# Fitting a nanobody to AAEL012544-PA

How does a binder grip a surface where greasy and charged side chains sit side by side? This site on AAEL012544-PA, from Aedes aegypti, mixes leucines with lysines and arginines across helices and loops. Covering its hydrophobic parts risks burying a charge without a partner.

Target sequence: MATADAKMNPSISSAGVQAGTPKTLNFGVFENYVAGDDFEVYEERMTQHFLLHDVPEERKVAFLLTPLGMDTYAILKKLLQPVNPSTKRYERLVLTLKRHFRQK

Starting nanobody: QVQLVETGGGSVQAGDSLTLSCAASERISSFSALGWYRQVPGKEREPVAALLGFLDEANYADSVEGRFTISRDNAKNTMYLRMSSLKPEDTAVYYCAAIAMRSGLKLYEYWGQGTQVTVSS

In silico complex, binder last:
Amino acid sequence: MATADAKMNPSISSAGVQAGTPKTLNFGVFENYVAGDDFEVYEERMTQHFLLHDVPEERKVAFLLTPLGMDTYAILKKLLQPVNPSTKRYERLVLTLKRHFRQK
Amino acid sequence: QVQLVETGGGSVQAGDSLTLSCAASERISSFSALGWYRQVPGKEREPVAALLGFLDEANYADSVEGRFTISRDNAKNTMYLRMSSLKPEDTAVYYCAAIAMRSGLKLYEYWGQGTQVTVSS
Repeated sequence: MATADAKMNPSISSAGVQAGTPKTLNFGVFENYVAGDDFEVYEERMTQHFLLHDVPEERKVAFLLTPLGMDTYAILKKLLQPVNPSTKRYERLVLTLKRHFRQK
Repeated sequence: QVQLVETGGGSVQAGDSLTLSCAASERISSFSALGWYRQVPGKEREPVAALLGFLDEANYADSVEGRFTISRDNAKNTMYLRMSSLKPEDTAVYYCAAIAMRSGLKLYEYWGQGTQVTVSS
């Protein structure tokens, strides 16, 4: 039997309209970045998380941007205008954040 | 206080090139970002191009990509916008802006007074 999927996979034996909130397999939860912390250390820990959970390359940008927190995301968005952060490669976003939070 | 001074605006014909300059009172490599915005009367100010102060990464609005180039000269403490293949719709007041992180990890925005660019057909 197919597993539960996003948006109620019909291959799962379902009798109701909605069998509660579906549980999808995810790539784990990672702690939020606190603005001003050493971003290089944060990124090193995120890299280990990617390895532990087999996070595919195409998901890394979303995985980075999600736990940044509102303050850090707003900073990044303002720095990268006029483009959206989601259009940048993971390596460029990481470098931007590392350098921004390393400034003295 | 941070001061930004734009120069290089003027009137040109469609198809011409023009280069704007923005001189800063602080090291431009110490800003988090430097950029150009433009405003047409009656519309909101819009971002045109930006450059990270500590990296070579430049970003452009779709409407100018391929025609405009942002650059910097750290020794002259100056940022530039080279505008090529100008169109009448590029007519606007152009502002340089800088973003810096100051005490308390707050972002501060600094703006120049603007320089007019007029492109006649």

All structures here are computed, and every verdict on binding comes from a predicted interface, not a measurement. Numbering runs sequentially along each chain, without an antibody scheme. Each round mutates the template, the best nanobody so far, and is compared with it. Residues belong to the nanobody unless identified as the target's.

## The CDR loops and the target's helices

What is the verdict on Ser30→Arg/Leu105→Phe: help, hindrance or neither? Ser30 grazes target Gln103, and Leu105 rests on target Gly36. Neither, the prediction says, so the template stays. Phe105 adds target Phe101 and Lys104 to its contacts, while Arg30 finds no steady partner. Touching more of the target need not improve a design.

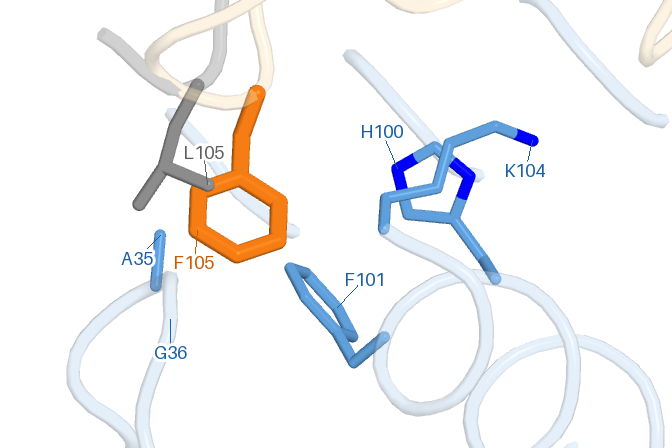
Leu105→Phe near target Gly36, Phe101 and Lys104, with the old side chain gray, the new one orange and target residues blue. Only one of the repeated predictions is pictured each time, with dashes for its possible hydrogen bonds; only those that persist from model to model count as bonds in the text.

Should we prioritize Phe31→Trp/Leu52→Phe? Phe31 has no steady target contact, while Leu52 lies against target Leu79 and Thr96. No, predicted binding falls sharply, and the pair is dropped. The variant cannot be placed reliably on the target, so no contacts tell us which larger side chain matters.

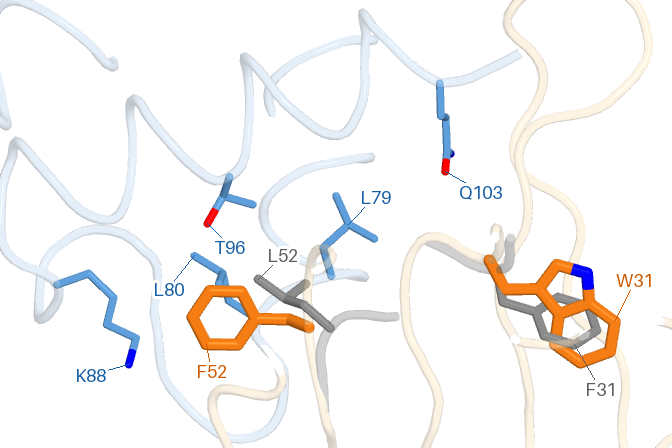
Phe31→Trp/Leu52→Phe with target Leu79, Leu80, Thr96 and Gln103.

Is Ser29→Leu/Leu52→Tyr likely to harm binding? Ser29 only brushes target Gln103, and Leu52 covers target Leu79 and Thr96. Yes, the predicted harm is large, and the template stays. Again no trustworthy complex emerges. Tyrosine might bury its hydroxyl without a partner, but Leu29 could also be responsible.

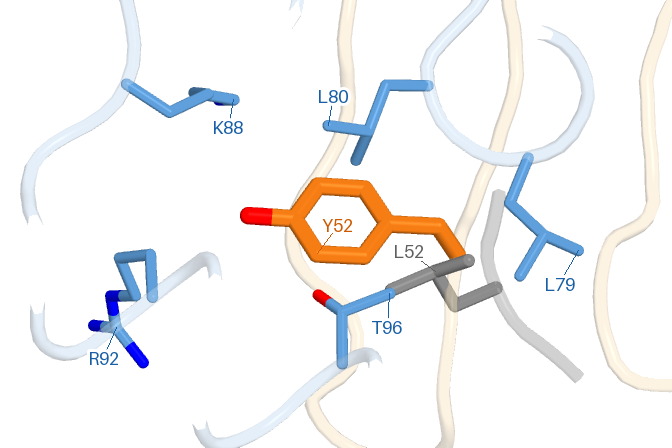
Leu52→Tyr among target Leu79, Leu80, Lys88, Arg92 and Thr96.

## Around target Arg99 and His100

If we make Gly53→Val/Phe54→Ser, do we lose affinity? Gly53 has no steady partner. Phe54 touches target Thr96, Arg99, His100 and Gln103, and its backbone hydrogen-bonds to that arginine. No, predicted affinity rises, and this becomes the template. Ser54 keeps only the Arg99 contact and backbone bond, Val53 makes no steady contact, and Leu105 leaves target Gly36. The contacts do not explain the gain. Valine may restrict the loop, or the ring may have fitted awkwardly.

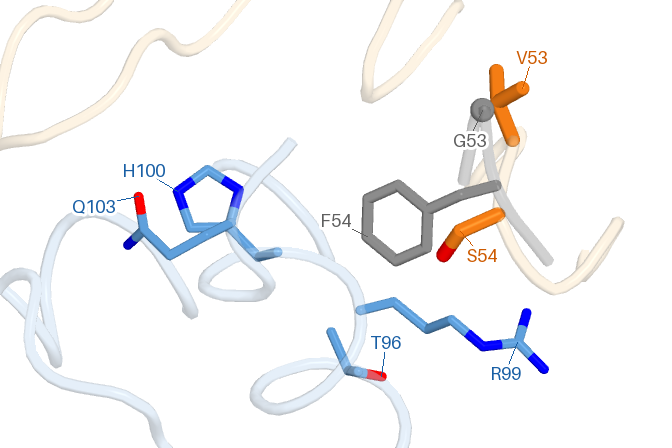
Gly53→Val/Phe54→Ser beside target Thr96, Arg99, His100 and Gln103.

Does Ser32→Trp help, hinder or do neither? In this template, Ser32 just reaches target Leu79. Neither, by prediction, and serine stays. Trp32 lies against target Leu79 and His100. Leu52 and Ser54 also gain contact with that histidine, and Leu55 with target Thr96, but Met101 loses the histidine. The ring may largely trade one contact for another.

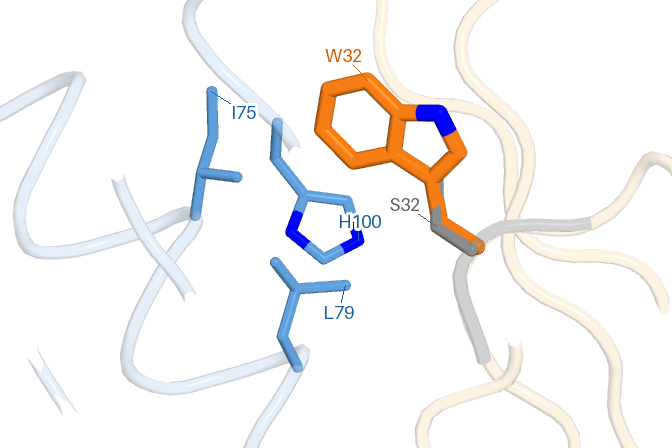
Ser32→Trp near target Ile75, Leu79 and His100.

Does Gly104→Pro deserve priority? Gly104 skims target Ile75 and Phe101. Yes, predicted binding rises, and proline joins the template. Pro104 sits against target Phe101 and makes a backbone hydrogen bond to target His100, while Leu55 gains target Thr96. Glycine is flexible and has no side chain, so proline plausibly steadies CDR3 while offering a small nonpolar surface to the aromatic ring.

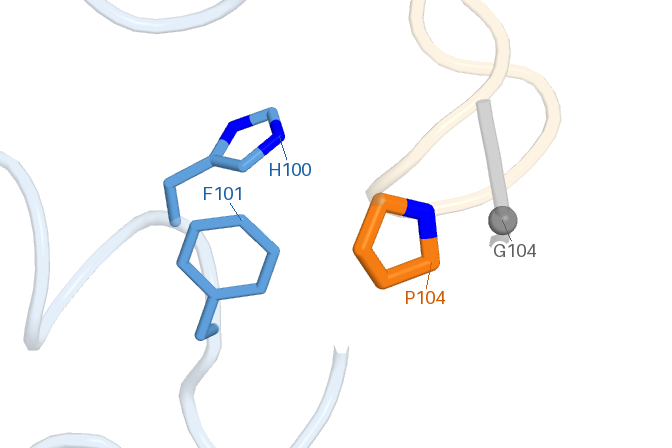
Gly104→Pro by target His100 and Phe101, with the old binder laid onto the new pose.

Would Asn59→Leu/Pro104→Phe be harmful? Asn59 touches target Val83 and hydrogen-bonds to target Lys88, while Pro104 engages target His100 and Phe101. Yes, the pair is predicted to be very harmful and is discarded. No dependable binding geometry appears. Leucine cannot make the side-chain hydrogen bond, and phenylalanine is much bulkier than proline, so either could contribute.

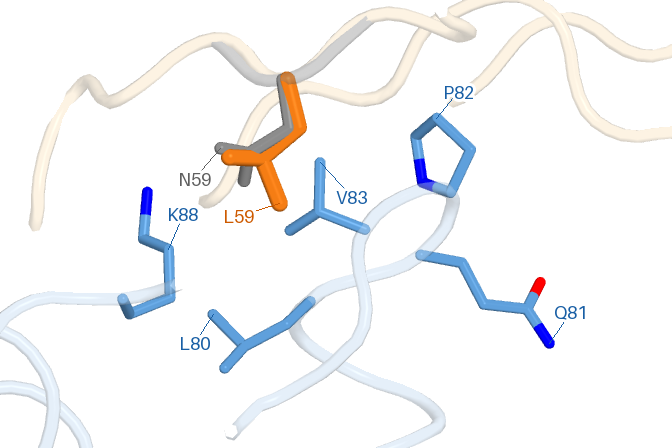
Asn59→Leu near target Val83 and Lys88, with the variant laid onto the earlier design's pose.

## CDR2 and the target helix from Arg92 to Arg99

Does Glu57→Asp cost affinity? Glu57 forms salt bridges with target Lys88 and Arg92. No, predicted affinity is kept, though without a gain glutamate stays. Asp57 makes both bridges despite being one carbon shorter, probably because its long, flexible partners can adjust.

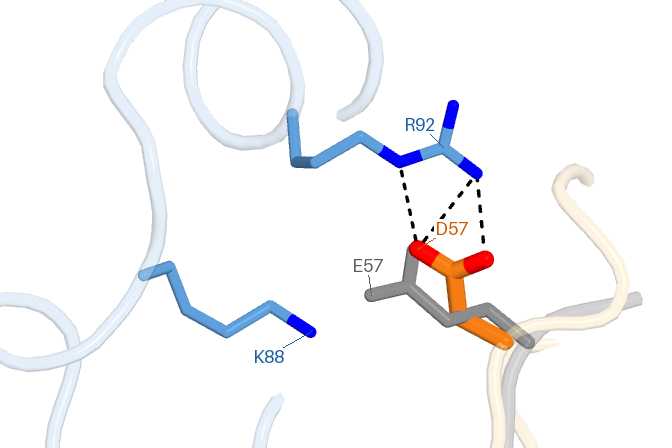
Glu57→Asp with target Lys88 and Arg92.

How should we judge Leu55→Tyr? Leu55 nestles against target Leu95, Thr96 and Arg99. It is a large hindrance in the prediction, and leucine stays. Tyr55 touches target Arg92, Leu95 and Arg99 and hydrogen-bonds to Thr96, but Leu52 loses that threonine and Leu105 loses target Phe101. The long, flat ring seems to fit poorly enough to disturb contacts elsewhere.

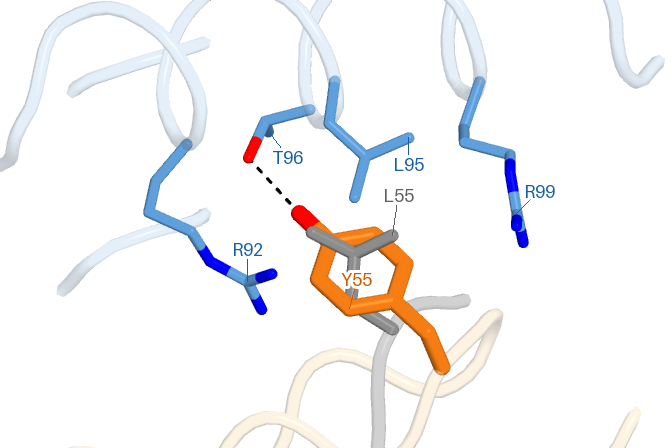
Leu55→Tyr against target Arg92, Leu95, Thr96 and Arg99.

Is there reason to prioritize Leu52→Phe/Glu57→Asp? Leu52 meets target Leu79 and Thr96, and Glu57 bridges target Lys88 and Arg92. No particular reason: predicted binding is about unchanged, as is the choice of template. Phe52 adds target Arg99, while Asp57 bridges only Lys88. Ser54, Leu55 and Glu109 each lose some packing. Phe52 is tolerated here, so the earlier fall with Phe31→Trp may reflect the tryptophan or the older template.

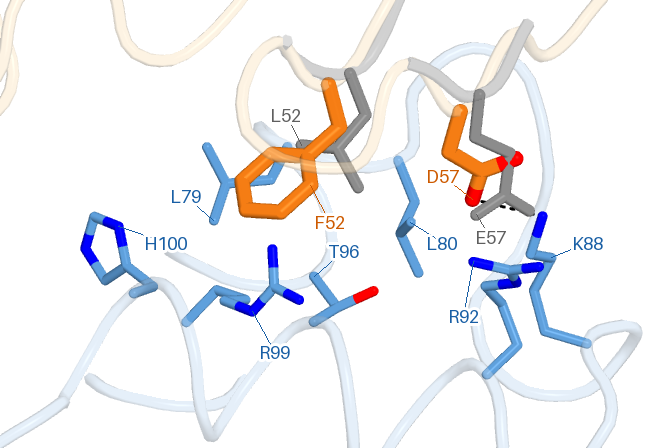
Leu52→Phe/Glu57→Asp with target Leu79, Lys88, Arg92, Thr96 and Arg99.

Is Ser54→Pro likely to do harm? Ser54 touches target Arg99 and bonds to it through the backbone. No, it is predicted to be neutral, and serine stays. Pro54 loses the packing but keeps the hydrogen bond. Phenylalanine, serine and proline all make this bond, suggesting that the position contributes mainly through its backbone.

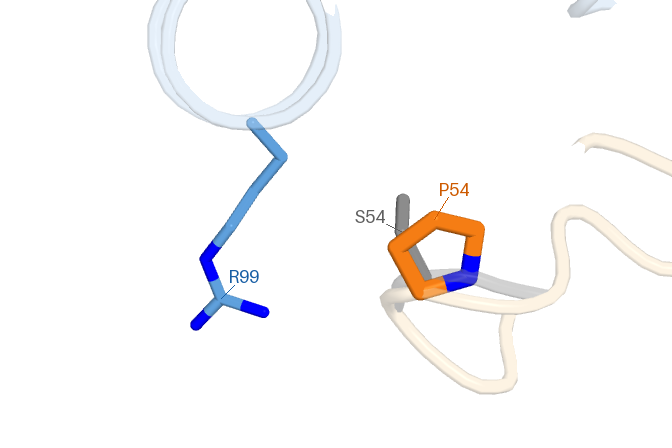
Ser54→Pro beside target Arg99.

Do we give up affinity with Leu55→Ile/Pro104→Asp? Leu55 contacts target Leu95, Thr96 and Arg99, while Pro104 meets target His100 and Phe101. Yes, predicted affinity falls, and both mutations are dropped. Ile55 misses Thr96, Asp104 has no steady partner, and Leu105 loses target Phe101. Isoleucine branches closer to the backbone than leucine, and a carboxylate suits an aromatic face poorly. Either could matter.

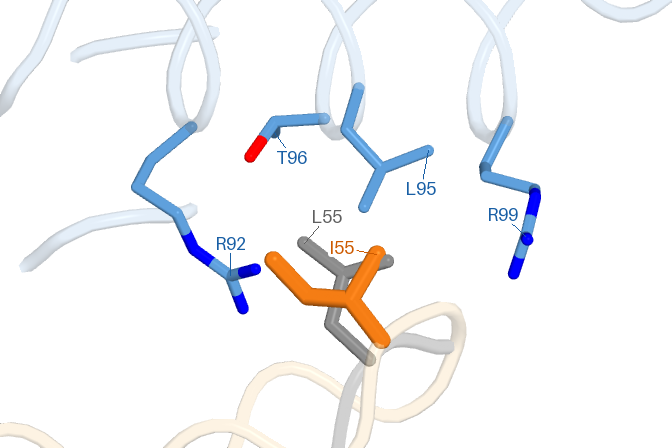
Leu55→Ile alongside target Arg92, Leu95, Thr96 and Arg99.

## CDR3, CDR1 and target Leu79

Is Met101→Arg/Pro104→Ala a help, a hindrance or neither? Met101 leans on target His100, while Pro104 bonds to that histidine and touches target Phe101. Neither, as modelled, so the template stays. Arg101 touches target His100 and Gln103 and hydrogen-bonds to their backbones. Pro47 gains target Gln81, and Leu55 loses target Thr96. Ala104 keeps both of proline's interactions, so a small nonpolar side chain may suffice, although Arg101 could be masking a loss.

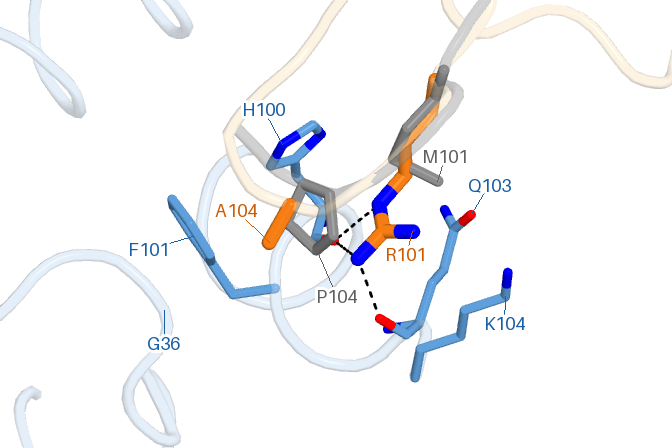
Met101→Arg/Pro104→Ala near target His100, Phe101 and Gln103.

Should Ala33→Val/Tyr108→Glu be a priority? Ala33 makes only glancing contact with target Leu79, and Tyr108 has no steady partner. Yes, predicted binding rises, and the pair enters the template. Val33 now presses against that leucine, and Ala50 gains target Gln81. Ser54 loses its packing against target Arg99, as do Ile99 and Glu109 against target Lys78. Valine may fill a hydrophobic gap, while Glu108, without steady contacts, might complement the site's positive charge from a distance. Their effects are not separated.

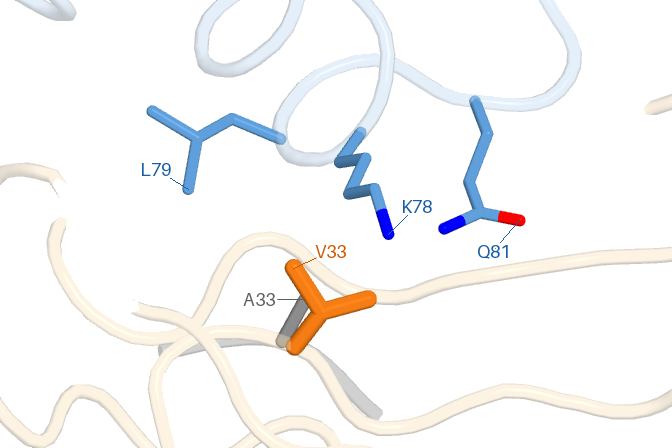
Ala33→Val near target Lys78, Leu79 and Gln81.

## CDR2 between the target's helix and loop

Should we expect harm from Leu55→Ala/Glu57→Gln? Leu55 covers target Leu95, Thr96 and Arg99, and Glu57 pairs with target Lys88 and Arg92. Yes, predicted binding drops steeply, and the template stays. Ala55 scarcely reaches Arg99, and Gln57 touches Arg92 with no salt bridge. Leu52 loses target Thr96, and Ser54 loses its backbone bond. Removing hydrophobic bulk and charge together probably loosens the loop's hold.

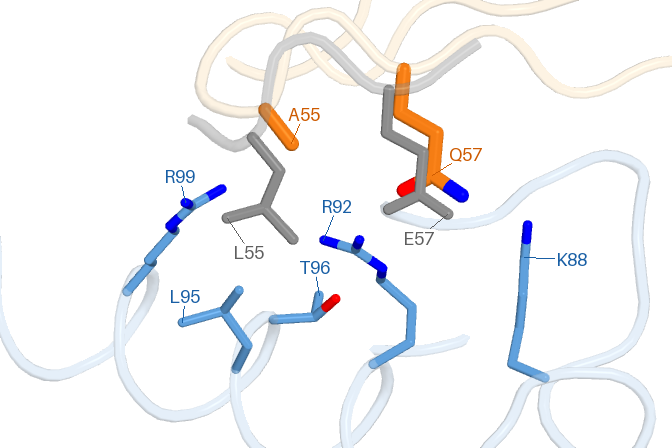
Leu55→Ala/Glu57→Gln with target Lys88, Arg92, Leu95, Thr96 and Arg99.

If we make Asn59→His, is affinity lost? Asn59 sits against target Val83 and hydrogen-bonds to target Lys88. Yes, predicted affinity falls a long way, and asparagine stays. The variant has no credible placement, and this time a single mutation is responsible. Histidine can also hydrogen-bond, so polarity alone seems insufficient. The amide's size and geometry probably matter.

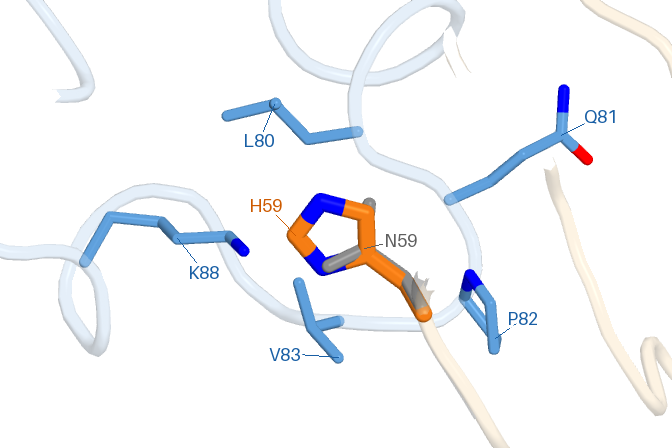
Asn59→His near target Val83 and Lys88, with the variant laid onto the earlier design's pose.

What is the verdict on Ala50→Ile/Leu55→Ile? Ala50 touches target Gln81, and Leu55 meets target Leu95, Thr96 and Arg99. It is a large predicted hindrance and is not kept. Ile50 still touches Gln81, Ile99 regains target Lys78, and Ile55 again misses Thr96. That contact also disappears in neutral variants, so its loss is an incomplete explanation. Isoleucine's shape at 55 or its bulk at 50 may be the cause.

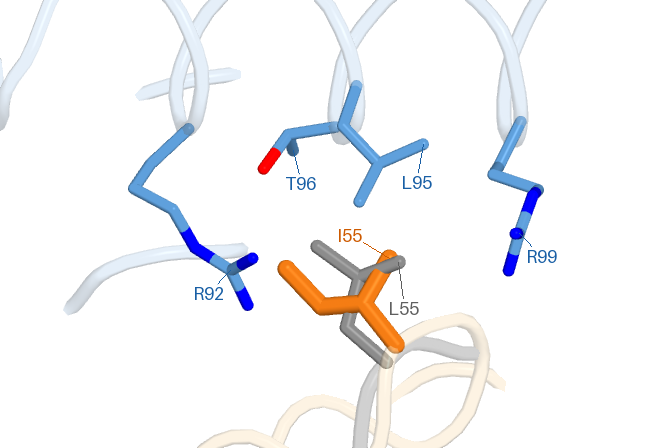
Leu55→Ile facing target Arg92, Leu95, Thr96 and Arg99.

Would we prioritize Ser32→His/Asn59→Tyr? Ser32 grazes target Leu79, while Asn59 engages target Val83 and Lys88. No, predicted binding is far weaker, and the template stays. His32 only brushes target Leu79 and His100, and Met101 gains target Ile75 and Leu79. Tyr59 spreads over target Leu80, Val83 and Lys88 but lacks the hydrogen bond. Since position 32 tolerated tryptophan earlier, losing asparagine is the likelier cause.

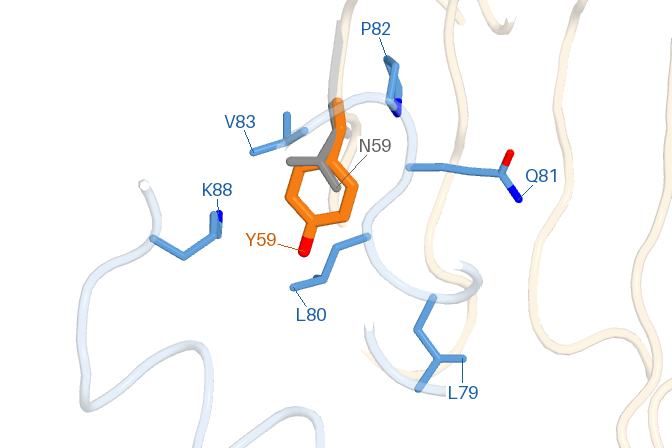
Asn59→Tyr among target Leu80, Val83 and Lys88.

## CDR3 and target Lys78

Is Ile99→Asn/Glu109→Tyr likely to hurt binding? Ile99 lightly touches target Lys78 and Gln81, and Glu109 forms a salt bridge with that lysine. Yes, it is predicted to be harmful and is dropped. Asn99 remains marginal, while Tyr109 lies along Lys78 and hydrogen-bonds to Gln81. Leu107 gains target Leu79, but Pro104 loses its bond to target His100, and both Pro104 and Leu105 leave target Phe101. Either the lost charge pair or the change at 99 may shift CDR3.

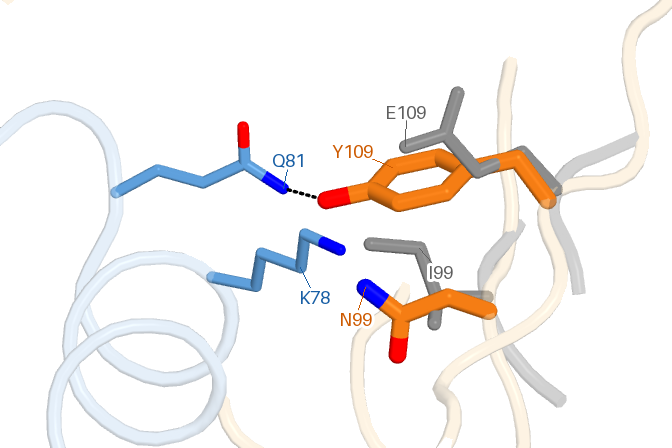
Ile99→Asn/Glu109→Tyr beside target Lys78 and Gln81.

## What this target wants

The best design carries Ala33→Val/Gly53→Val/Phe54→Ser/Gly104→Pro/Tyr108→Glu. It is predicted to bind far better than the starting nanobody, with a confidently modelled interface.

Final nanobody: QVQLVETGGGSVQAGDSLTLSCAASERISSFSVLGWYRQVPGKEREPVAALLVSLDEANYADSVEGRFTISRDNAKNTMYLRMSSLKPEDTAVYYCAAIAMRSPLKLEEYWGQGTQVTVSS

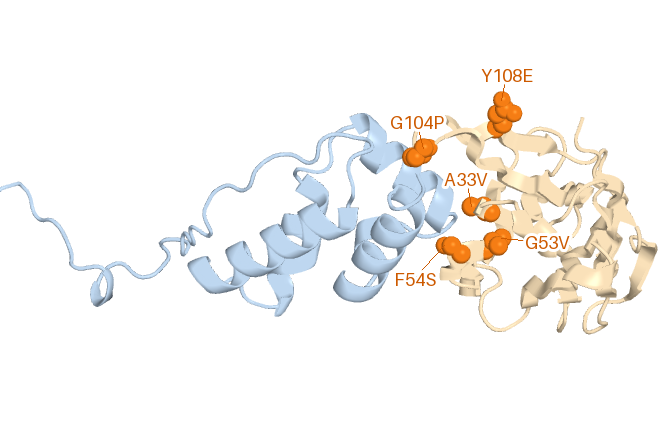
The whole final complex, with the target pale blue, the binder pale orange and side chains that differ from the start as orange spheres.

The predictions favor modest, well-fitted hydrophobic side chains against the helices. Val33 and Leu52 cover target Leu79, and Leu55 meets target Leu95, Thr96 and Arg99. At 104 they favor something small and nonpolar against target Phe101, with proline the clearest case. Met101, Leu105 and Leu107 extend the CDR3 contact, while Tyr37, Pro47 and Ala50 meet the target loop at Gln81 and Pro82.

They also favor keeping partners for the positive charges: an acid at 57 for target Lys88 and Arg92, Asn59 for target Lys88, the backbone of position 54 for target Arg99, and Glu109 for target Lys78.

Avoid replacing Leu55 or Asn59, since every variant that does so has weaker predicted binding, although only tyrosine at 55 and histidine at 59 are tested alone. Be wary of removing the acids at 57 and 109, or of placing bulk or charge at 104, on evidence from paired mutations only. None of the added aromatic rings comes with a predicted gain, even when it touches more of the target.